# Mutations in a nanobody facing a Chloroflexota ATP-binding protein

A phenylalanine on a helix beside a β-strand is the most distinctive residue of this site on an ATP-binding protein from Chloroflexota. Strand and helix together offer a nanobody hydrophobic side chains, charges and free backbone groups. Every structure and outcome here comes from computational prediction, and none from an assay.

Target sequence, possibly a single domain of the protein: MKSLTLRYSGATVRDLNDIREFLESAILNLGGDENIAGDLVLAANEAVTNSLLHGYGDQPGAVSLCVETEGEDLLVRLLDSAPPFDPTTVPPPDINRPLEERPLGGLGVHMMRQLTDELVYRATDDNRNELTFIKRGVLSPVQ

Starting nanobody: EVQLVESGGGVVQPGGSLRLSCVASRIDISGDQIAWYRQTPGNQRDWLATISSDGDAAYADSVKGRFTVSRDNAKNTVYLQMNSLRPEDTALYYCRDLDGDYWGQGTLVTVSS

Structure prediction before any mutation:
Amino acid sequence: MKSLTLRYSGATVRDLNDIREFLESAILNLGGDENIAGDLVLAANEAVTNSLLHGYGDQPGAVSLCVETEGEDLLVRLLDSAPPFDPTTVPPPDINRPLEERPLGGLGVHMMRQLTDELVYRATDDNRNELTFIKRGVLSPVQ
Amino acid sequence: EVQLVESGGGVVQPGGSLRLSCVASRIDISGDQIAWYRQTPGNQRDWLATISSDGDAAYADSVKGRFTVSRDNAKNTVYLQMNSLRPEDTALYYCRDLDGDYWGQGTLVTVSS
């Protein structure tokens, strides 16, 4: 298993560009291609934005991102210390609204699911939200 | 007490090179991820690069292709090789142990003609 991490003790929306660059670089370095990187970055950025704007509000908050390999699979883990929230329980989006006007939780989670093979939530032992984005079978087997 | 100490900063002309070192004491960093940041006055610290315990690395777009992070675990040290330096690279440079959450005190790099 290989892993690269970016960690903030007080992230705000000003950090989103660095987070995007980290994810792109880490995914490519660990063997993902540009399409896989694009999908995972877009999904993870939506989740980080939700954590920063809605989980923490306008307050800086702890965020950790980890890009990992597991066999042929590529994983992105997002940890935050915002109030507990499991996005996998969010119902389908309201189809009567344009995508640009999405409410909290509906369109964003739908996009996360469409851009990944699996989306897994866990509340950690120390009360953090852990959201894992998985692309399966995207890495070459080890030679 | 645990310390990370950066060194190697200085004054250099545009296009020049510097090699920064981050030496750890009272903690073994060979199993840890280490990151480099920089800070200009009035701004928050910007992430530049992360190196894993196995030597895999990720870079910010602003330094990709010009900066290289590496490690020598026998010396408990992480390096940042900075090439093709530009005036906008002028900053205070910090290393951070991401697993222990320790920061160095910083080393100043000035790129000026």

Residues are numbered sequentially along each chain, without an antibody numbering scheme. Initially, binder Q33, T50, R96 and L98 meet the target strand from L4 to R7. Binder W47 lies against target L6 and F22, while binder residues 57 to 61 follow the helix from E21 to N29. Each variant is made from, and compared with, the best design so far, called the working design.

## D56->L/A57->P/D99->E

This variant gives a predicted loss. In CDR2, binder D56 forms a salt bridge with target K2 and rests on L30, whereas leucine only grazes them. Proline keeps the backbone hydrogen bond from position 57 to target N29, and CDR3 position 99 has no steady contact either way. The missing charge or a stiffer backbone could be responsible.

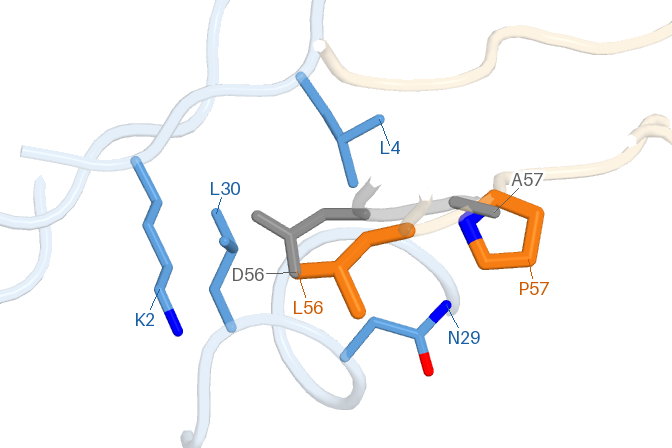
D56->L/A57->P near target K2, L4, N29 and L30, with old side chains gray, new ones orange and target residues blue. These views use one predicted model apiece and draw its polar contacts as dashes; the discussion ignores those that don't recur across predictions.

## I51->L/A58->K

A large predicted loss follows, with no reliable placement of the nanobody. Binder I51 hardly reaches target L4, but A58 nestles against F22, S25 and A26. A long, charged lysine plausibly does not fit there, although the two CDR2 mutations are not separated.

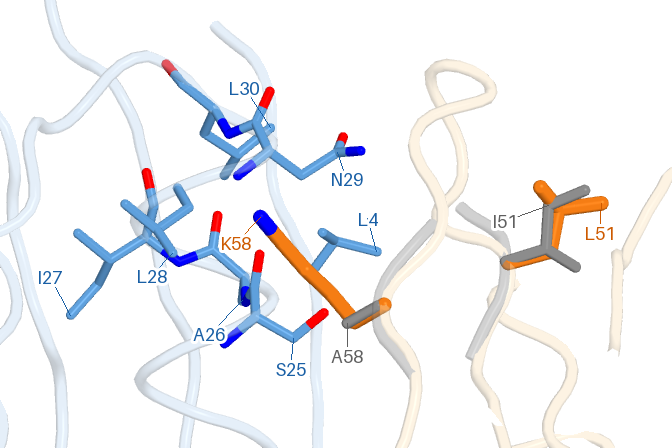
I51->L/A58->K laid onto the earlier pose, with target L4 and S25 to L30.

## I51->W/S52->E/L98->Y

The predicted loss is large, and the complex cannot be modelled with confidence. Binder I51 and S52 originally just skim the target strand, while CDR3 residue L98 packs against T5 and hydrogen-bonds to R7 through its backbone. All three replacements are bulkier, so crowding is a possible cause.

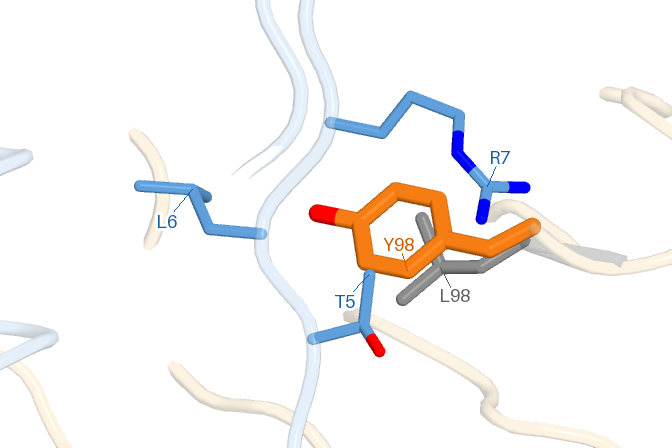
L98->Y laid onto the earlier pose, beside target T5, L6 and R7.

## Q33->A/S52->R/D56->H

These mutations bring a large predicted loss. The nanobody adopts a different pose, with its R52 pairing with target E24 and its H56 hydrogen-bonding to target D39. The hydrogen bonds from CDR1 residue Q33 to target T5 are gone, as is the K2 salt bridge, and the new contacts apparently do not compensate.

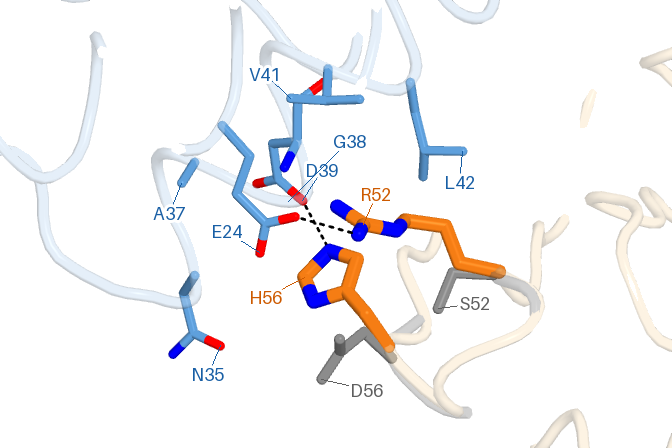
S52->R/D56->H with the old binder laid onto the new pose, near target E24, N35, D39 and L42.

## T50->S/S52->P/Y59->G

The result is a large predicted loss, and no dependable pose emerges. In the working design, binder T50 contacts target L4 and bonds to the T5 backbone, while the Y59 backbone bonds to target S25. Proline and glycine alter backbone flexibility and may unsettle CDR2, which spans strand and helix.

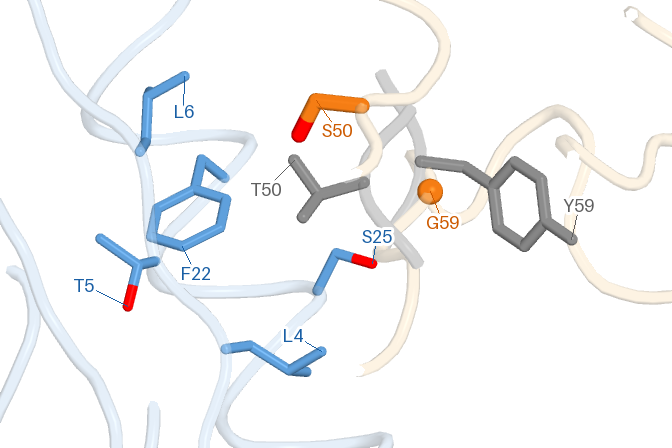
T50->S/Y59->G with target L4, T5, L6, F22 and S25.

## T50->Y/D54->I

This CDR2 pair causes a large predicted loss, leaving the binding mode uncertain. Binder D54 only brushes target M1, whereas T50 sits directly against the strand. An aromatic ring may be too big for that space, but neither mutation is tested alone.

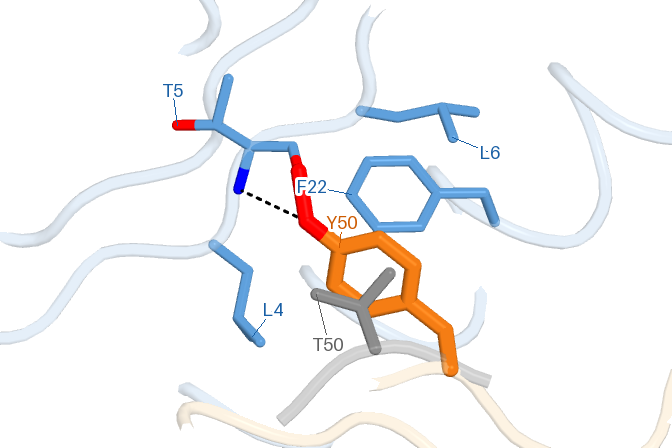
T50->Y beside target L4, T5, L6 and F22.

## Q33->D/S52->K

A large predicted loss results, without a trustworthy pose. Binder Q33 hydrogen-bonds to both the backbone and side chain of target T5, and aspartate lacks its amide donor. Lysine at binder position 52 would also bring positive charge near target K2. Either could contribute.

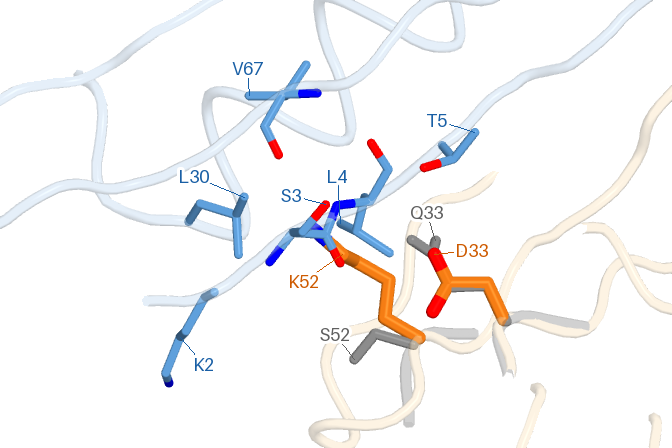
Q33->D/S52->K laid onto the earlier pose, near target K2 to T5 and L30.

## Q33->N/S52->N

The two asparagines yield a predicted gain and enter the working design. Binder N33 retains a hydrogen bond to the target T5 backbone. Where serine made only glancing contact, binder N52 bonds to the S3 backbone and packs against L4. Short amides seem suited to the strand's free backbone groups, though the credit belongs to the pair.

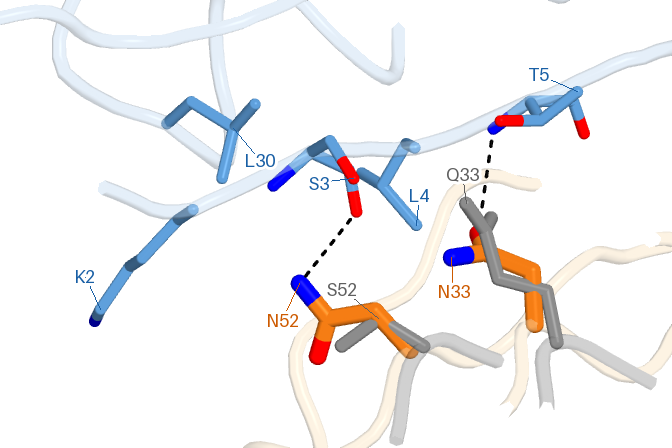
Q33->N/S52->N with target K2, S3, L4, T5 and L30.

## D56->L/L98->M

The prediction is essentially unchanged, so neither mutation is kept. Binder L56 touches target K2 without a salt bridge, and M98 packs against L6 instead of T5 and R7. Hydrogen bonds from binder Y37 and T50 to the strand backbone also disappear. The K2 salt bridge thus appears dispensable in this setting.

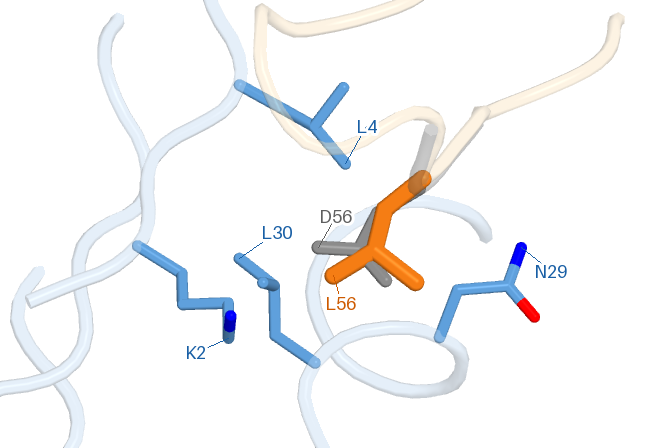
D56->L near target K2, L4, N29 and L30.

## L98->N

This single mutation produces a predicted gain and is carried forward. Binder N98 keeps leucine's backbone bond and packing with target R7, and adds hydrogen bonds to the backbone and side chain of T5. Binder N33 also gains contact with L4, and D101 with R7. The added polar pairing probably explains the benefit in this background.

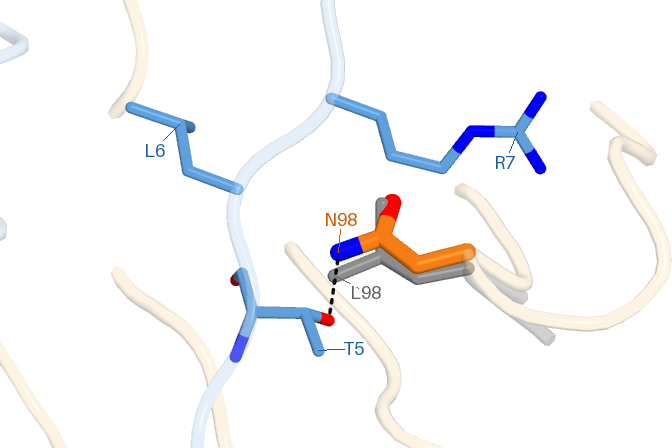
L98->N beside target T5, L6 and R7.

## G100->D

No appreciable change is predicted, and glycine stays. This CDR3 position has no steady contact as glycine, and aspartate only just reaches target R7, apparently too loosely for the opposite charges to matter.

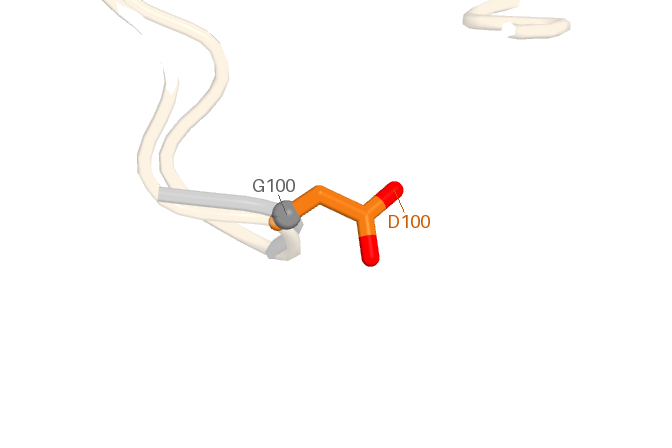
G100->D, with no target residue close enough to be drawn.

## R96->Y/D99->N/D101->Y

A predicted loss accompanies these CDR3 mutations. Tyrosine at binder position 96 gives up the hydrogen bond to the target R7 backbone, and tyrosine at 101 keeps packing against R7 but cannot maintain the salt bridge. Binder N99 makes no steady contact, and N98 loses a bond to T5. Fewer polar links to the strand are the likely cause.

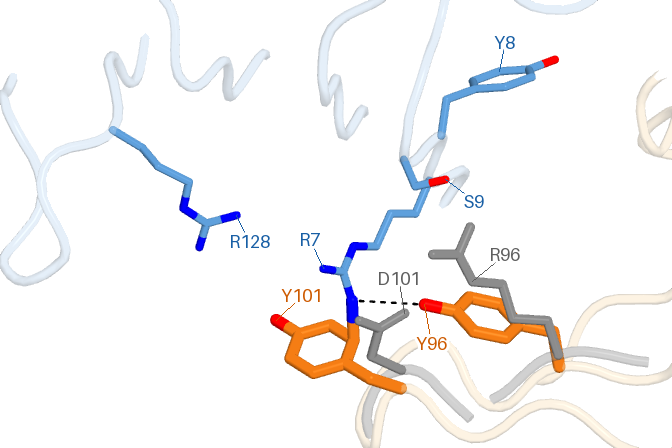
R96->Y/D101->Y near target R7, Y8, S9 and R128.

## T50->I/N98->D/D99->R

The predicted outcome is about level, and the working design stands. Binder I50 trades the bond to the target T5 backbone for packing against L6 and F22. Binder D98 replaces its hydrogen bonds with a salt bridge to R7, while R99 finds no steady partner. Framework residues Q44 and W47 newly reach target R14 and D18, respectively, so the exchanges may cancel out.

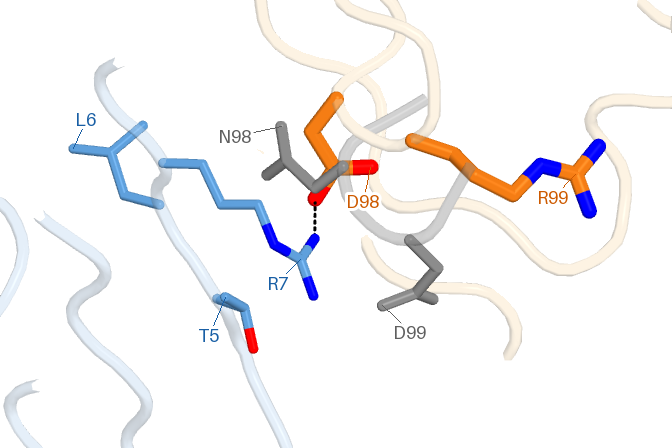
N98->D/D99->R with target T5, L6 and R7.

## G31->S

This mutation is predicted to be neutral and is not retained. Neither residue at this CDR1 position contacts the target steadily, and the lapse of packing between binder D54 and target K2 carries no evident cost.

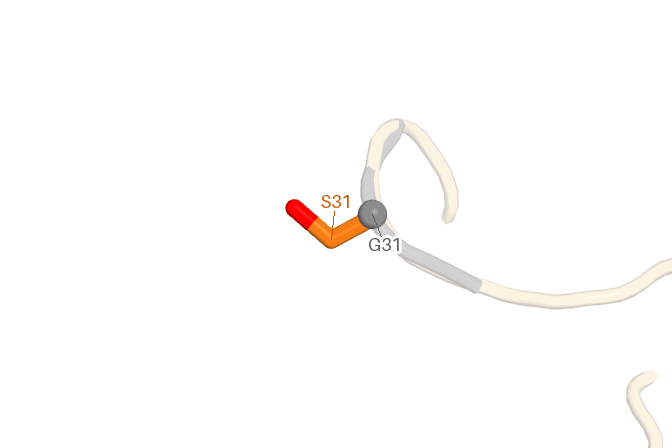
G31->S, with no target residue near enough to appear.

## I51->V

Valine leaves the prediction much as it was, and isoleucine remains. Both barely reach target L4 from CDR2, which suggests that this side chain contributes little directly to the interface.

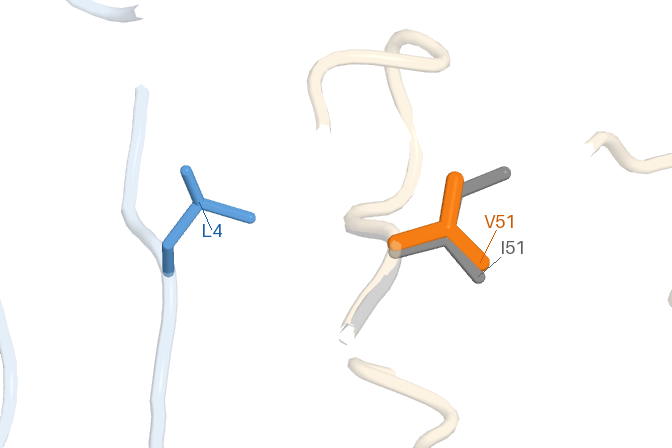
I51->V beside target L4.

## N33->A

On its own, this mutation causes a large predicted loss. Binder N33 packs against target L4 and T5 and hydrogen-bonds to T5, whereas alanine scarcely touches T5. Binder Y37 and T50 also lose their bonds to the strand, and new framework contacts with target R14 and D18 do not make up the deficit. The amide may help seat the nanobody along the strand.

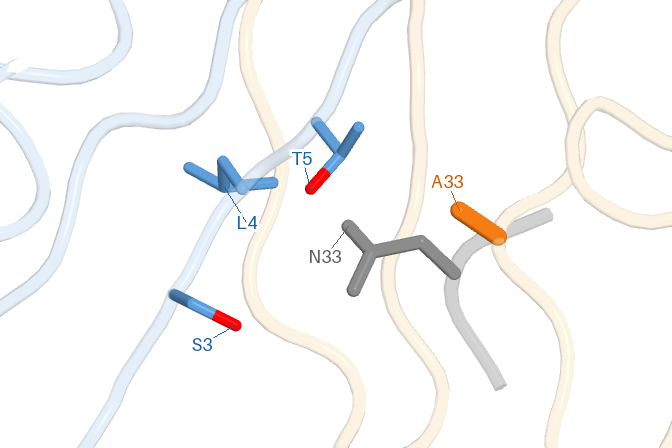
N33->A with target S3, L4 and T5.

## D56->W/N98->E

Together these give a large predicted loss. Binder W56 spreads over target K2, N29 and L30 without a salt bridge. Binder E98 contacts L6 and bonds to R7, but the T5 hydrogen bonds are lost, along with the strand bonds of binder Y37 and T50. Similar bonds vanish harmlessly in other variants, so the contacts do not fully explain the size of the drop.

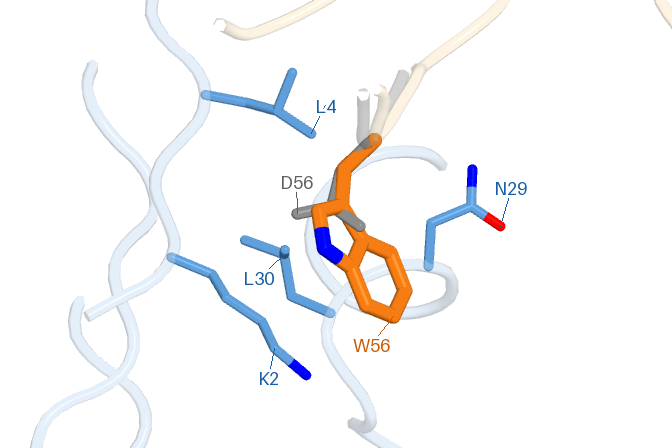
D56->W near target K2, L4, N29 and L30.

## D56->L/A57->T/N98->L

This combination delivers a predicted gain and becomes the working design. Binder L56 exchanges the salt bridge for packing against target K2 and L4, and T57 preserves the backbone bond to N29. The restored L98 rests on target L6 in place of asparagine's hydrogen bonds, and binder N33 loses contacts with L4 and T5. Meanwhile, binder W47 adds packing against target D18 and E21 and a backbone bond to D18.

Broader packing may outweigh the lost polar contacts. No mutation earns the credit alone, since L56 also occurs in a losing and a neutral variant, and L98 earlier fares worse than asparagine.

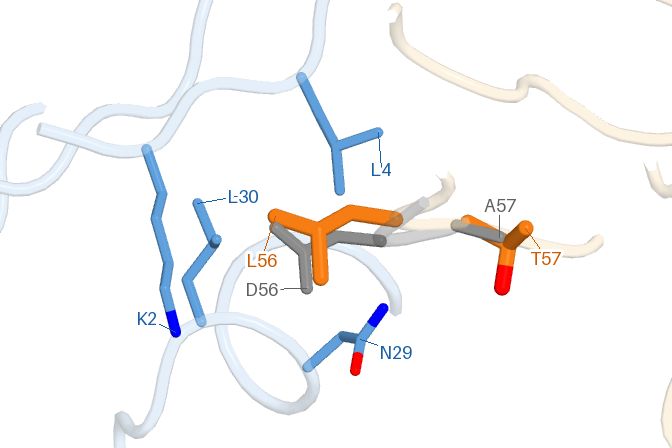
D56->L/A57->T with target K2, L4, N29 and L30.

## The resulting design

The best design overall carries Q33->N/S52->N/D56->L/A57->T, with position 98 back at leucine. It shows a large predicted gain over the start, and its interface is modelled with confidence.

Final nanobody: EVQLVESGGGVVQPGGSLRLSCVASRIDISGDNIAWYRQTPGNQRDWLATINSDGLTAYADSVKGRFTVSRDNAKNTVYLQMNSLRPEDTALYYCRDLDGDYWGQGTLVTVSS

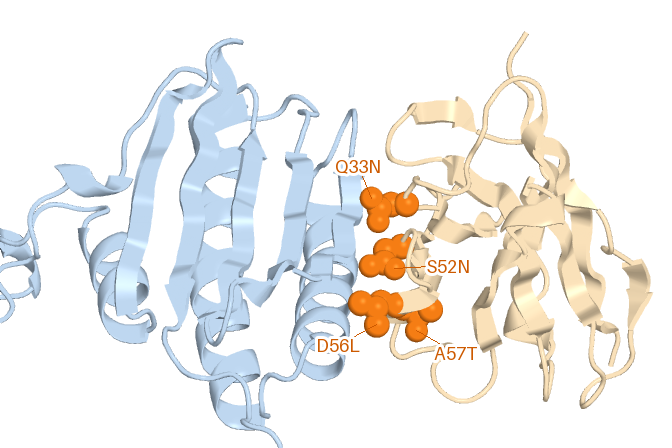
The whole final complex, with the target pale blue, the binder pale orange and side chains that differ from the start as orange spheres.

## What the target asks of a binder

The predictions favor a binder that spans strand and helix. On the helix side, framework W47 covers target D18, E21 and F22 as well as the neighboring L6, and a small A58 fits against F22, S25 and A26. The backbones of binder T57, Y59 and D61 bond to target N29, S25 and E21, while Q44 reaches R14 and D15. Several of these residues are never varied, so their importance is inferred from contacts.

Along the strand, the predictions favor asparagine at binder positions 33 and 52, although N33 has little direct contact in the final model. They also favor keeping R96, which bonds to the target R7 backbone. Position 98 accepts asparagine bonding to T5 or, together with L56 and T57, leucine packing against L6. A salt bridge to target K2 appears optional, and the single substitutions at binder positions 31, 51 and 100 make little difference.

The clearest mutation to avoid is alanine at position 33. Bulky or charged replacements at 50, 52 and 58, proline in CDR2, tyrosines in CDR3 and the W56/E98 pair also accompany predicted losses, but only in combinations that leave their individual effects unresolved.